# An antibody Fv modelled against Gb from Venturia

A phenylalanine carried on a loop, beside helices bearing aromatic and polar side chains, marked the site on Gb from Venturia addressed by this antibody Fv. All structures and binding outcomes were computed, and none was measured.

Target sequence: MSIQEKYDDAYKNAKNLKGGDQQDQLDFYGWAKVASGADFAEAKRPGGFDFQGKYKYGAWEKVVMAGLSKERAQEEYVKRFEELKNKHGLKA

Starting Fv: VH: QVQLQQPGTELVKPGASVKLSCKASGYTFTDYFMHWVKQRPGQGLEWIGHIDPENGETNYNEKFKRMATLTVDKSSSTAYMQLSSLTSEDSAVYYCARNKPDLEELDDYWGQGTSVTVSS VL: EIQMTQTTSSLSASLGDRVTISCRASQDLEFFFNWYQQKPDGTVKLLIYYTTKLKSGVPSRFSGSGSGTDYSLTISNLEQEDIATYFCQQFYTSPYTFGGGTKLEIK

Folding the sequences together gives this model.
């Protein structure tokens, strides 16, 4: 399978993971933004009261500042998905 | 040392207004949001709203929007909540609480609360 | 608005016990979830923020867990000072609602 096909499968099934913590969720968010080709220069900065937005914006920014390409972000997403699937399993 | 000083009690007549104070010390007042929380006797906590002391921007729980008004006085490092058109349902303890959301740590601190009694 | 439910309103335990307090949200909170302690004198303190993060100065016998709609606070090795009411709160979206509280008593 191509990396794009592996990523699409992982992305579709990530909601079915039986485990993972808040850092895993933020990491998936950041990688998915870059993996989808979203442009961080167009990202809306969260308002002062938008706590969810602050965490998500920071997660996306982290991946962008690390310089990950689209393909590298896809690879990181798939790697973490497989780790969590092996550790915790998937729902039916 | 962080302190949020609130008056202990307020006695108010039905239909009147009260302005509750929350005097901050021991930190930079404008760096933290100020929240207000209601607790009726023997009941849970209700979030009323918050204010950014830097610019005066507010965000209210819709339930309280027509009766509560949040303001600040930067020069005295004091936050205020005005409650209007009070009824017996508004008898409660009202807390102020500062916070500052951060990716690494939520820095939260609560005042001791003001007990408001609406006596009909 | 998001409803926060603590079905256990009070709970008794012995010193040294391990207790777990549960809270359920009406929708997925994506870990935007806190625990607060209210002492009998009315003093309120944050214990746990963002589901699992321990506030500075809070004893390590307190821990948080959960995801989605289901969250828990665990107190290991219960101490007398842990007599309090415990409230959950969501920080997913305004209004930032609280649970009804769970009062913990020591036998």

Numbering runs sequentially along each chain, without an antibody scheme. Binder residues are labelled heavy or light, and all others belong to the target.

In the starting model, the loop residue Phe49 lay against heavy Phe33, His50, Asp52, Glu57 and Asn59. Both chains met the helical residues Phe51 and Tyr55, while the light chain also reached Gln22, Gln25, Gln52 and Lys56. Each variant was built on and compared with the reference, the best design at that point.

## The Phe49 loop and its surroundings

The heavy F33S + light F31R variant fell far short of the reference in predicted binding. Heavy Phe33 had rested against Gly48, Phe49 and Phe51, and light Phe31 against Asp21, Gln22 and Gln25. With both rings replaced, the Fv could not be placed reliably, and the loss could not be assigned to either change.

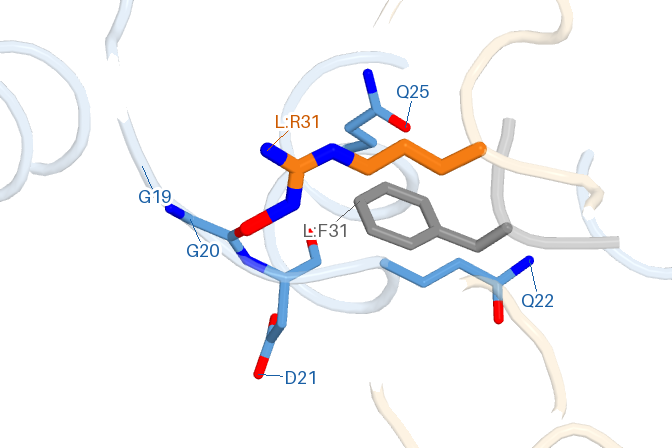
Light F31R is shown with the old side chain in gray, the new one in orange and target residues, including Asp21, Gln22 and Gln25, in blue. In every panel, a dashed line is a polar contact in that particular model; the text goes by what most predictions agree on, which may be fewer bonds.

For light Y96S against the reference, the computed advantage went to the reference by a wide margin. The tyrosine had hydrogen-bonded to the Phe49 backbone and touched Phe51. Serine was probably too short to do either, although no dependable complex emerged to show this.

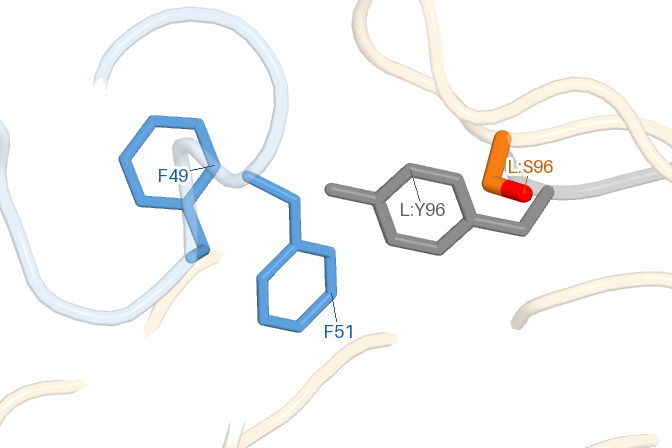
Light Y96S is shown with Phe49 and Phe51.

Given light F91L, predicted binding rose, and the variant became the reference. Light Phe91 had contacted only Phe51, whereas leucine met Phe49 as well. Phe49 left heavy Glu57 and Asn59 for heavy His35, Asn99 and Pro101, and light Tyr96 lost contact with Phe51. The smaller hydrophobic side chain may have let Phe49 settle deeper between the chains.

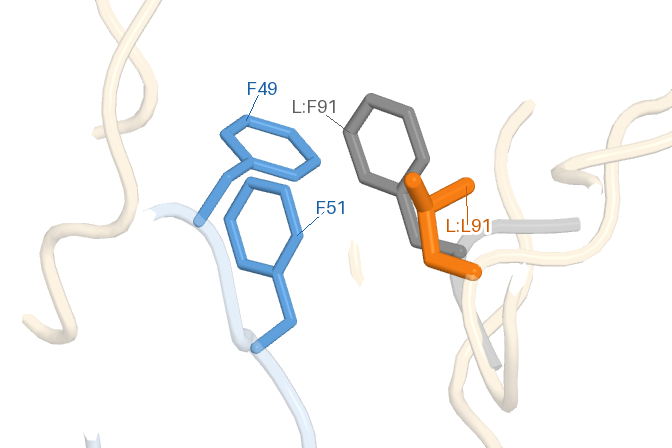
Light F91L appears beside Phe49 and Phe51.

The heavy N99Q variant outperformed the reference in modelled binding and was carried forward. Both amides touched Phe49, so the contacts did not explain the gain. Glutamine's extra methylene may have allowed a closer fit against the ring.

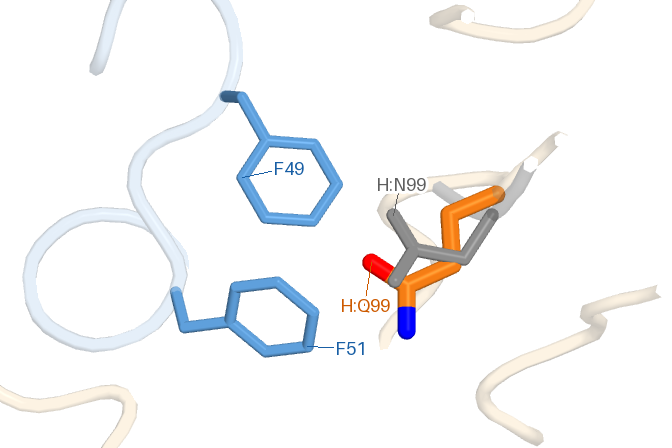
Heavy N99Q is drawn with Phe49 and Phe51.

Between light L91Y and the reference, the prediction strongly favored the reference. Tyrosine kept Phe51 but lost Phe49, which moved from heavy His35 and Gln99 back to heavy Asp52, Glu57 and Asn59. Heavy Leu106 also lost Phe51. This reversal suggested that a ring at light position 91 crowded the deeper seat for Phe49.

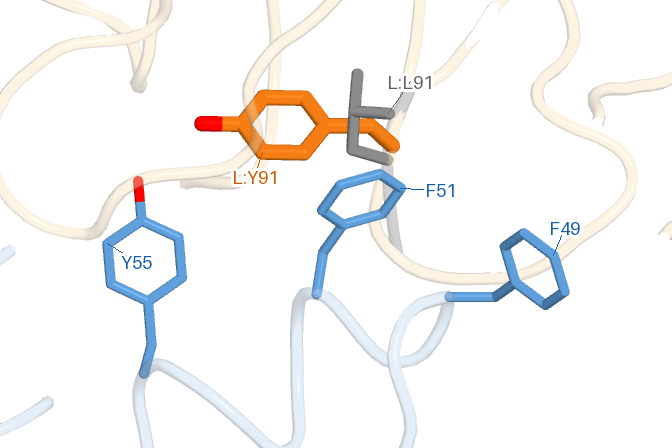
Light L91Y is shown with Phe49, Phe51 and Tyr55.

## The light-chain loops and the target helices

With light F31M, predicted binding dropped sharply. Methionine retained Asp21, Gln22 and Gln25 and added a backbone hydrogen bond to Gln22, while heavy Asp102 gained one to Tyr55. However, light Tyr50 and Thr52 lost their hydrogen bonds to Gln22, and light Glu30 no longer lay against Gln25. The flat ring may have organized this polar patch better than a flexible chain could.

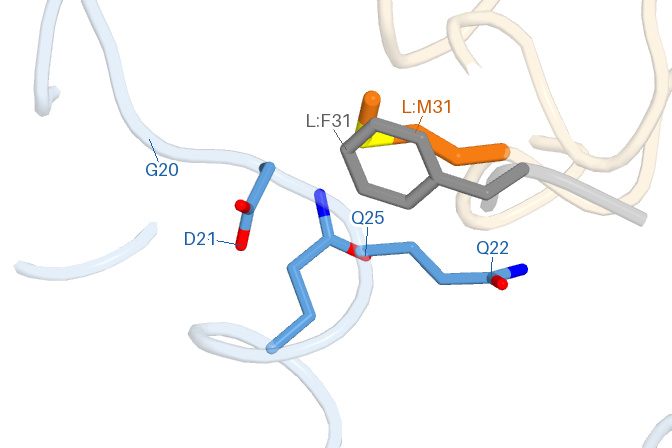
Light F31M appears with Asp21, Gln22 and Gln25.

The light F31H + Y96R variant greatly underperformed the reference in computed binding, and its placement was uncertain. Light Phe31 had covered Asp21, Gln22 and Gln25, and light Tyr96 had engaged both the backbone and the side of Phe49. A charge beside that hydrophobic residue was plausibly costly, but the changes were not separated.

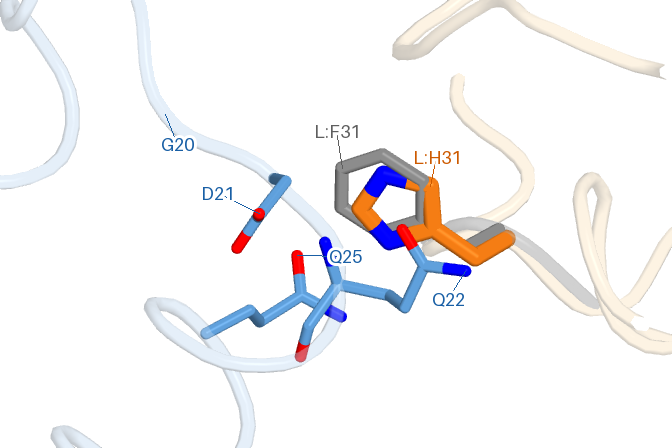
Light F31H is shown near Asp21, Gln22 and Gln25, with the variant laid onto the earlier design's pose.

Heavy L103W + light Y92K, set against the reference, left the predicted advantage with the reference. Tryptophan kept the leucine's contacts with Lys54 and Tyr55 and added Phe51. Lysine still touched Gln52 but lacked the tyrosine's backbone hydrogen bond to it. Either change could have been responsible.

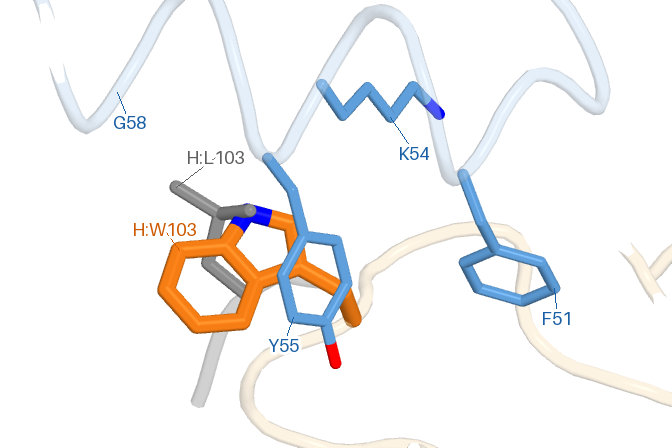
Heavy L103W is drawn with Phe51, Lys54 and Tyr55.

Modelled binding fell steeply with light Y50D + Y96F. Aspartate still touched Gln22 and hydrogen-bonded to Tyr55, but gave up the backbone bond to Gln22 and the packing against Leu26 and Tyr55. Light Phe96, lacking a hydroxyl, lost the bond to the Phe49 backbone and met Phe51 instead. Phe49 shifted from heavy His35 and Gln99 toward heavy Asp52 and Glu57, so both patches were disturbed at once.

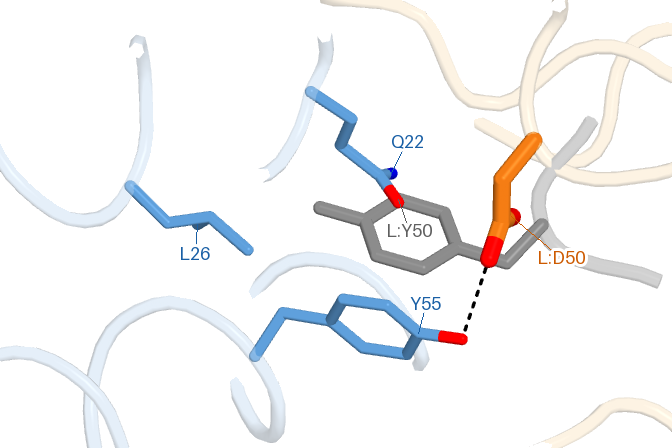
Light Y50D appears with Gln22, Leu26 and Tyr55.

The light F32D variant was predicted to bind far less well than the reference. The phenylalanine had spanned Phe51, Gln52 and Tyr55, and no trustworthy arrangement was found without it. A short, charged side chain was probably ill suited to this largely aromatic surface.

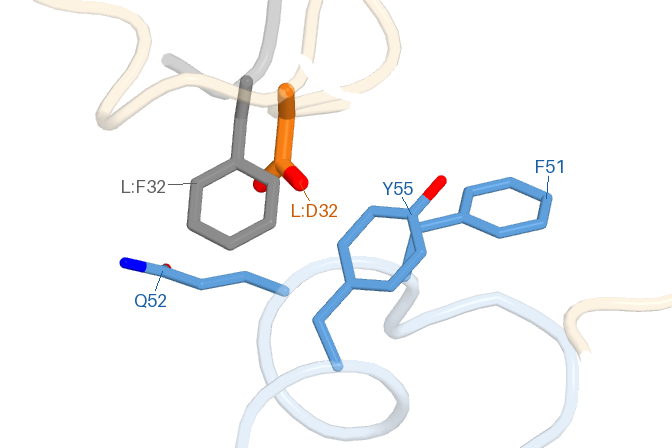
Light F32D is shown with Phe51, Gln52 and Tyr55.

## Around Tyr55 and Gln22

For heavy L103Y + L106H, the computed comparison went heavily to the reference. Tyrosine kept Tyr55 but left Lys54, reaching Leu26, Gly58 and Ala59 and hydrogen-bonding to Gln23. Histidine touched Phe51 as leucine had. The redirected side chain or the added polarity beside Phe51 may have outweighed the new contacts.

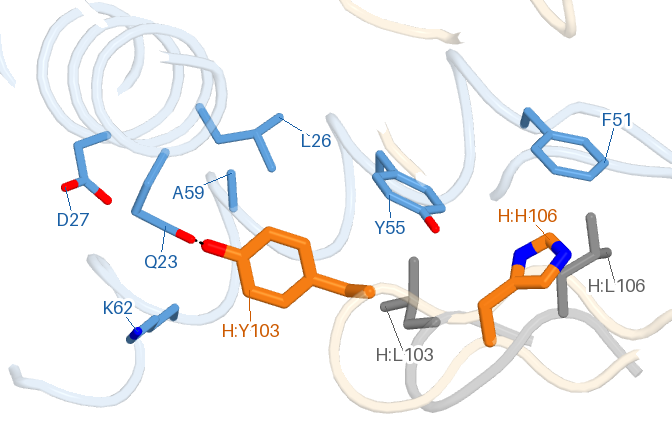
Heavy L103Y + L106H is drawn with target residues including Gln23, Leu26, Phe51 and Tyr55.

Given light F31L + Y49D, expected binding dropped greatly, and the model offered no reliable complex. Light Tyr49, a framework residue, had only grazed Tyr55, while light Phe31 had lain across Asp21, Gln22 and Gln25. The result fitted a preference for that phenylalanine, though the aspartate could also have contributed.

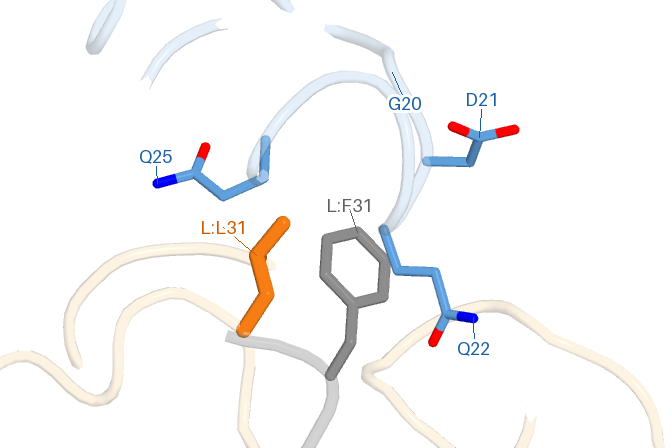
Light F31L appears beside Asp21, Gln22 and Gln25.

The heavy L103A variant trailed far behind the reference in predicted binding. Alanine still touched Lys54 and Tyr55 and gained a backbone hydrogen bond to Tyr55, while heavy Gln99 reached Phe51. These contacts did not account for the loss, though a methyl group presumably buried less surface than leucine.

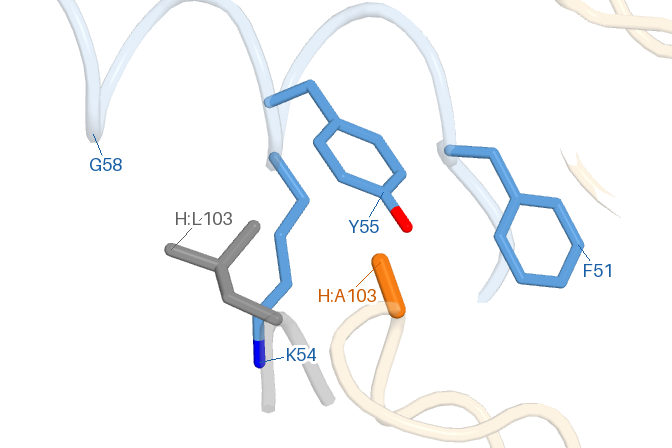
Heavy L103A is shown with Phe51, Lys54 and Tyr55.

Against light T52H, the reference held the modelled advantage. Threonine had hydrogen-bonded to Gln22, whereas histidine merely brushed Asp21. A small hydroxyl-bearing side chain appeared better placed to meet the glutamine.

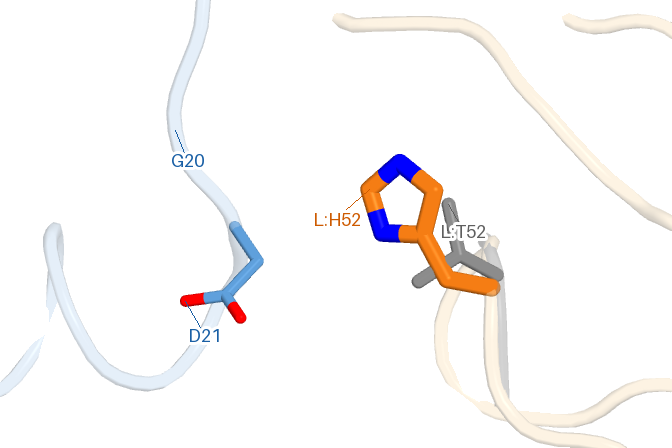
Light T52H is shown near Gly20 and Asp21, with the old binder laid onto the new pose.

## The surface from Gly48 to Tyr55

With light Y96T, computed binding fell markedly. Threonine made no persistent target contact, whereas tyrosine had lain against Phe49 and bonded to its backbone. As with serine, a hydroxyl seemed of little use without the ring's reach.

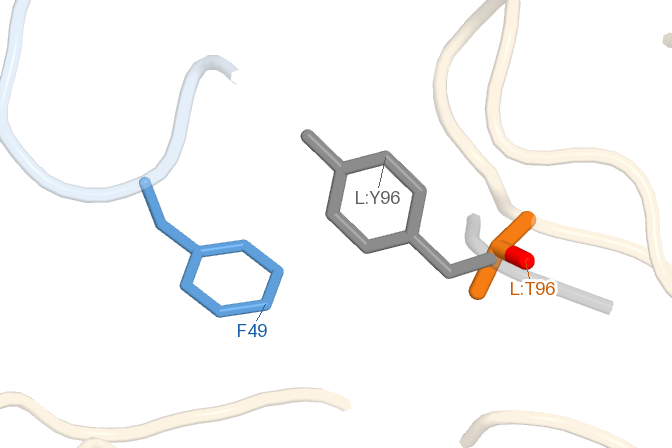
Light Y96T is drawn with Phe49.

The light F32L variant underperformed the reference by a large predicted margin. Leucine touched the same Phe51, Gln52 and Tyr55, leaving the loss unexplained by contacts. Together with the aspartate result, this suggested a need for a broad aromatic face beyond simple hydrophobicity.

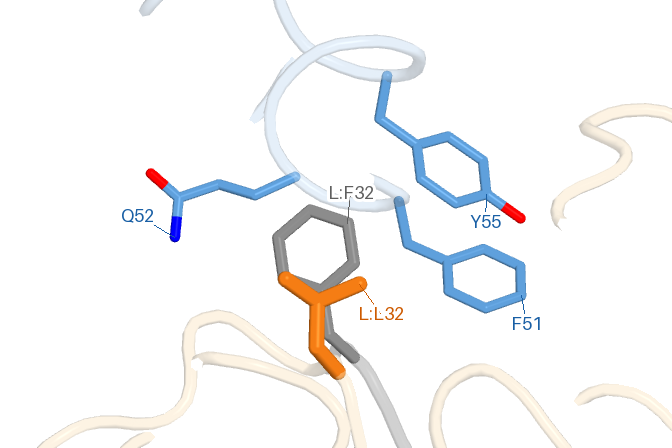
Light F32L appears with Phe51, Gln52 and Tyr55.

For heavy H50W + P101M against the reference, a large predicted advantage went to the variant, and both changes were kept. Tryptophan added Gly48 to the histidine's contact with Phe49. Methionine retained the proline's contacts with Phe49 and Lys54, added Asp50 and Phe51, and made a backbone hydrogen bond to Lys54, although light Phe32 lost Tyr55. The larger side chains probably enclosed the loop more fully, but neither was tested alone.

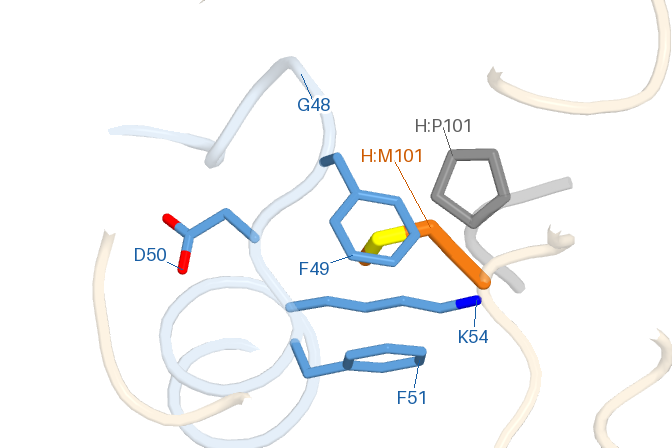
Heavy P101M is shown with Gly48, Phe49, Asp50, Phe51 and Lys54.

## The whole interface

The best design combined light F91L with heavy H50W + N99Q + P101M. It was predicted to bind far better than the starting Fv, and its interface was modelled with confidence.

Final Fv: VH: QVQLQQPGTELVKPGASVKLSCKASGYTFTDYFMHWVKQRPGQGLEWIGWIDPENGETNYNEKFKRMATLTVDKSSSTAYMQLSSLTSEDSAVYYCARQKMDLEELDDYWGQGTSVTVSS VL: EIQMTQTTSSLSASLGDRVTISCRASQDLEFFFNWYQQKPDGTVKLLIYYTTKLKSGVPSRFSGSGSGTDYSLTISNLEQEDIATYFCQQLYTSPYTFGGGTKLEIK

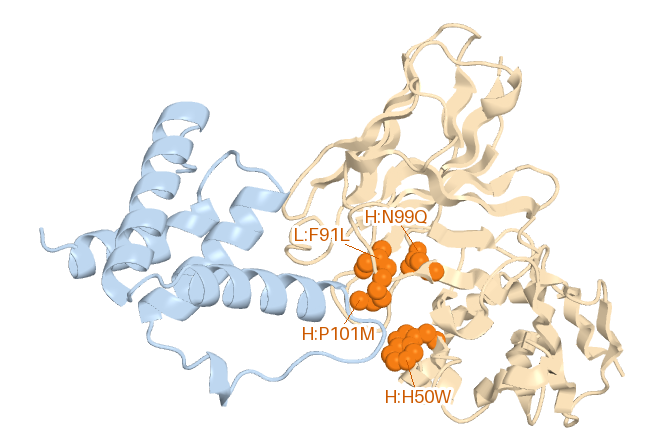
The final complex is shown with the target in pale blue, the binder in pale orange and side chains that differ from the start as orange spheres.

The predictions favored a binder that enclosed Phe49 with heavy Phe33, His35, Trp50, Gln99 and Met101. The light chain completed this pocket with leucine at position 91 and tyrosine at position 96, which was long enough to hydrogen-bond to the Phe49 backbone. Around Phe51 and Tyr55, they favored the aromatic light Phe32 and the aliphatic heavy Leu103, with heavy Leu106 alongside. At the polar edges, light Phe31, Tyr50 and Thr52 held Gln22, light Tyr92 bonded to Gln52, and light Glu30, never varied, formed a salt bridge with Lys56.

The predictions disfavored a ring at light position 91, short side chains at light 96 or heavy 103, histidine at light 52, and loss of the phenylalanine at light 31 or 32, even to another hydrophobic residue. Every variant that introduced a charged residue also fared worse, although only light F32D did so as a single change.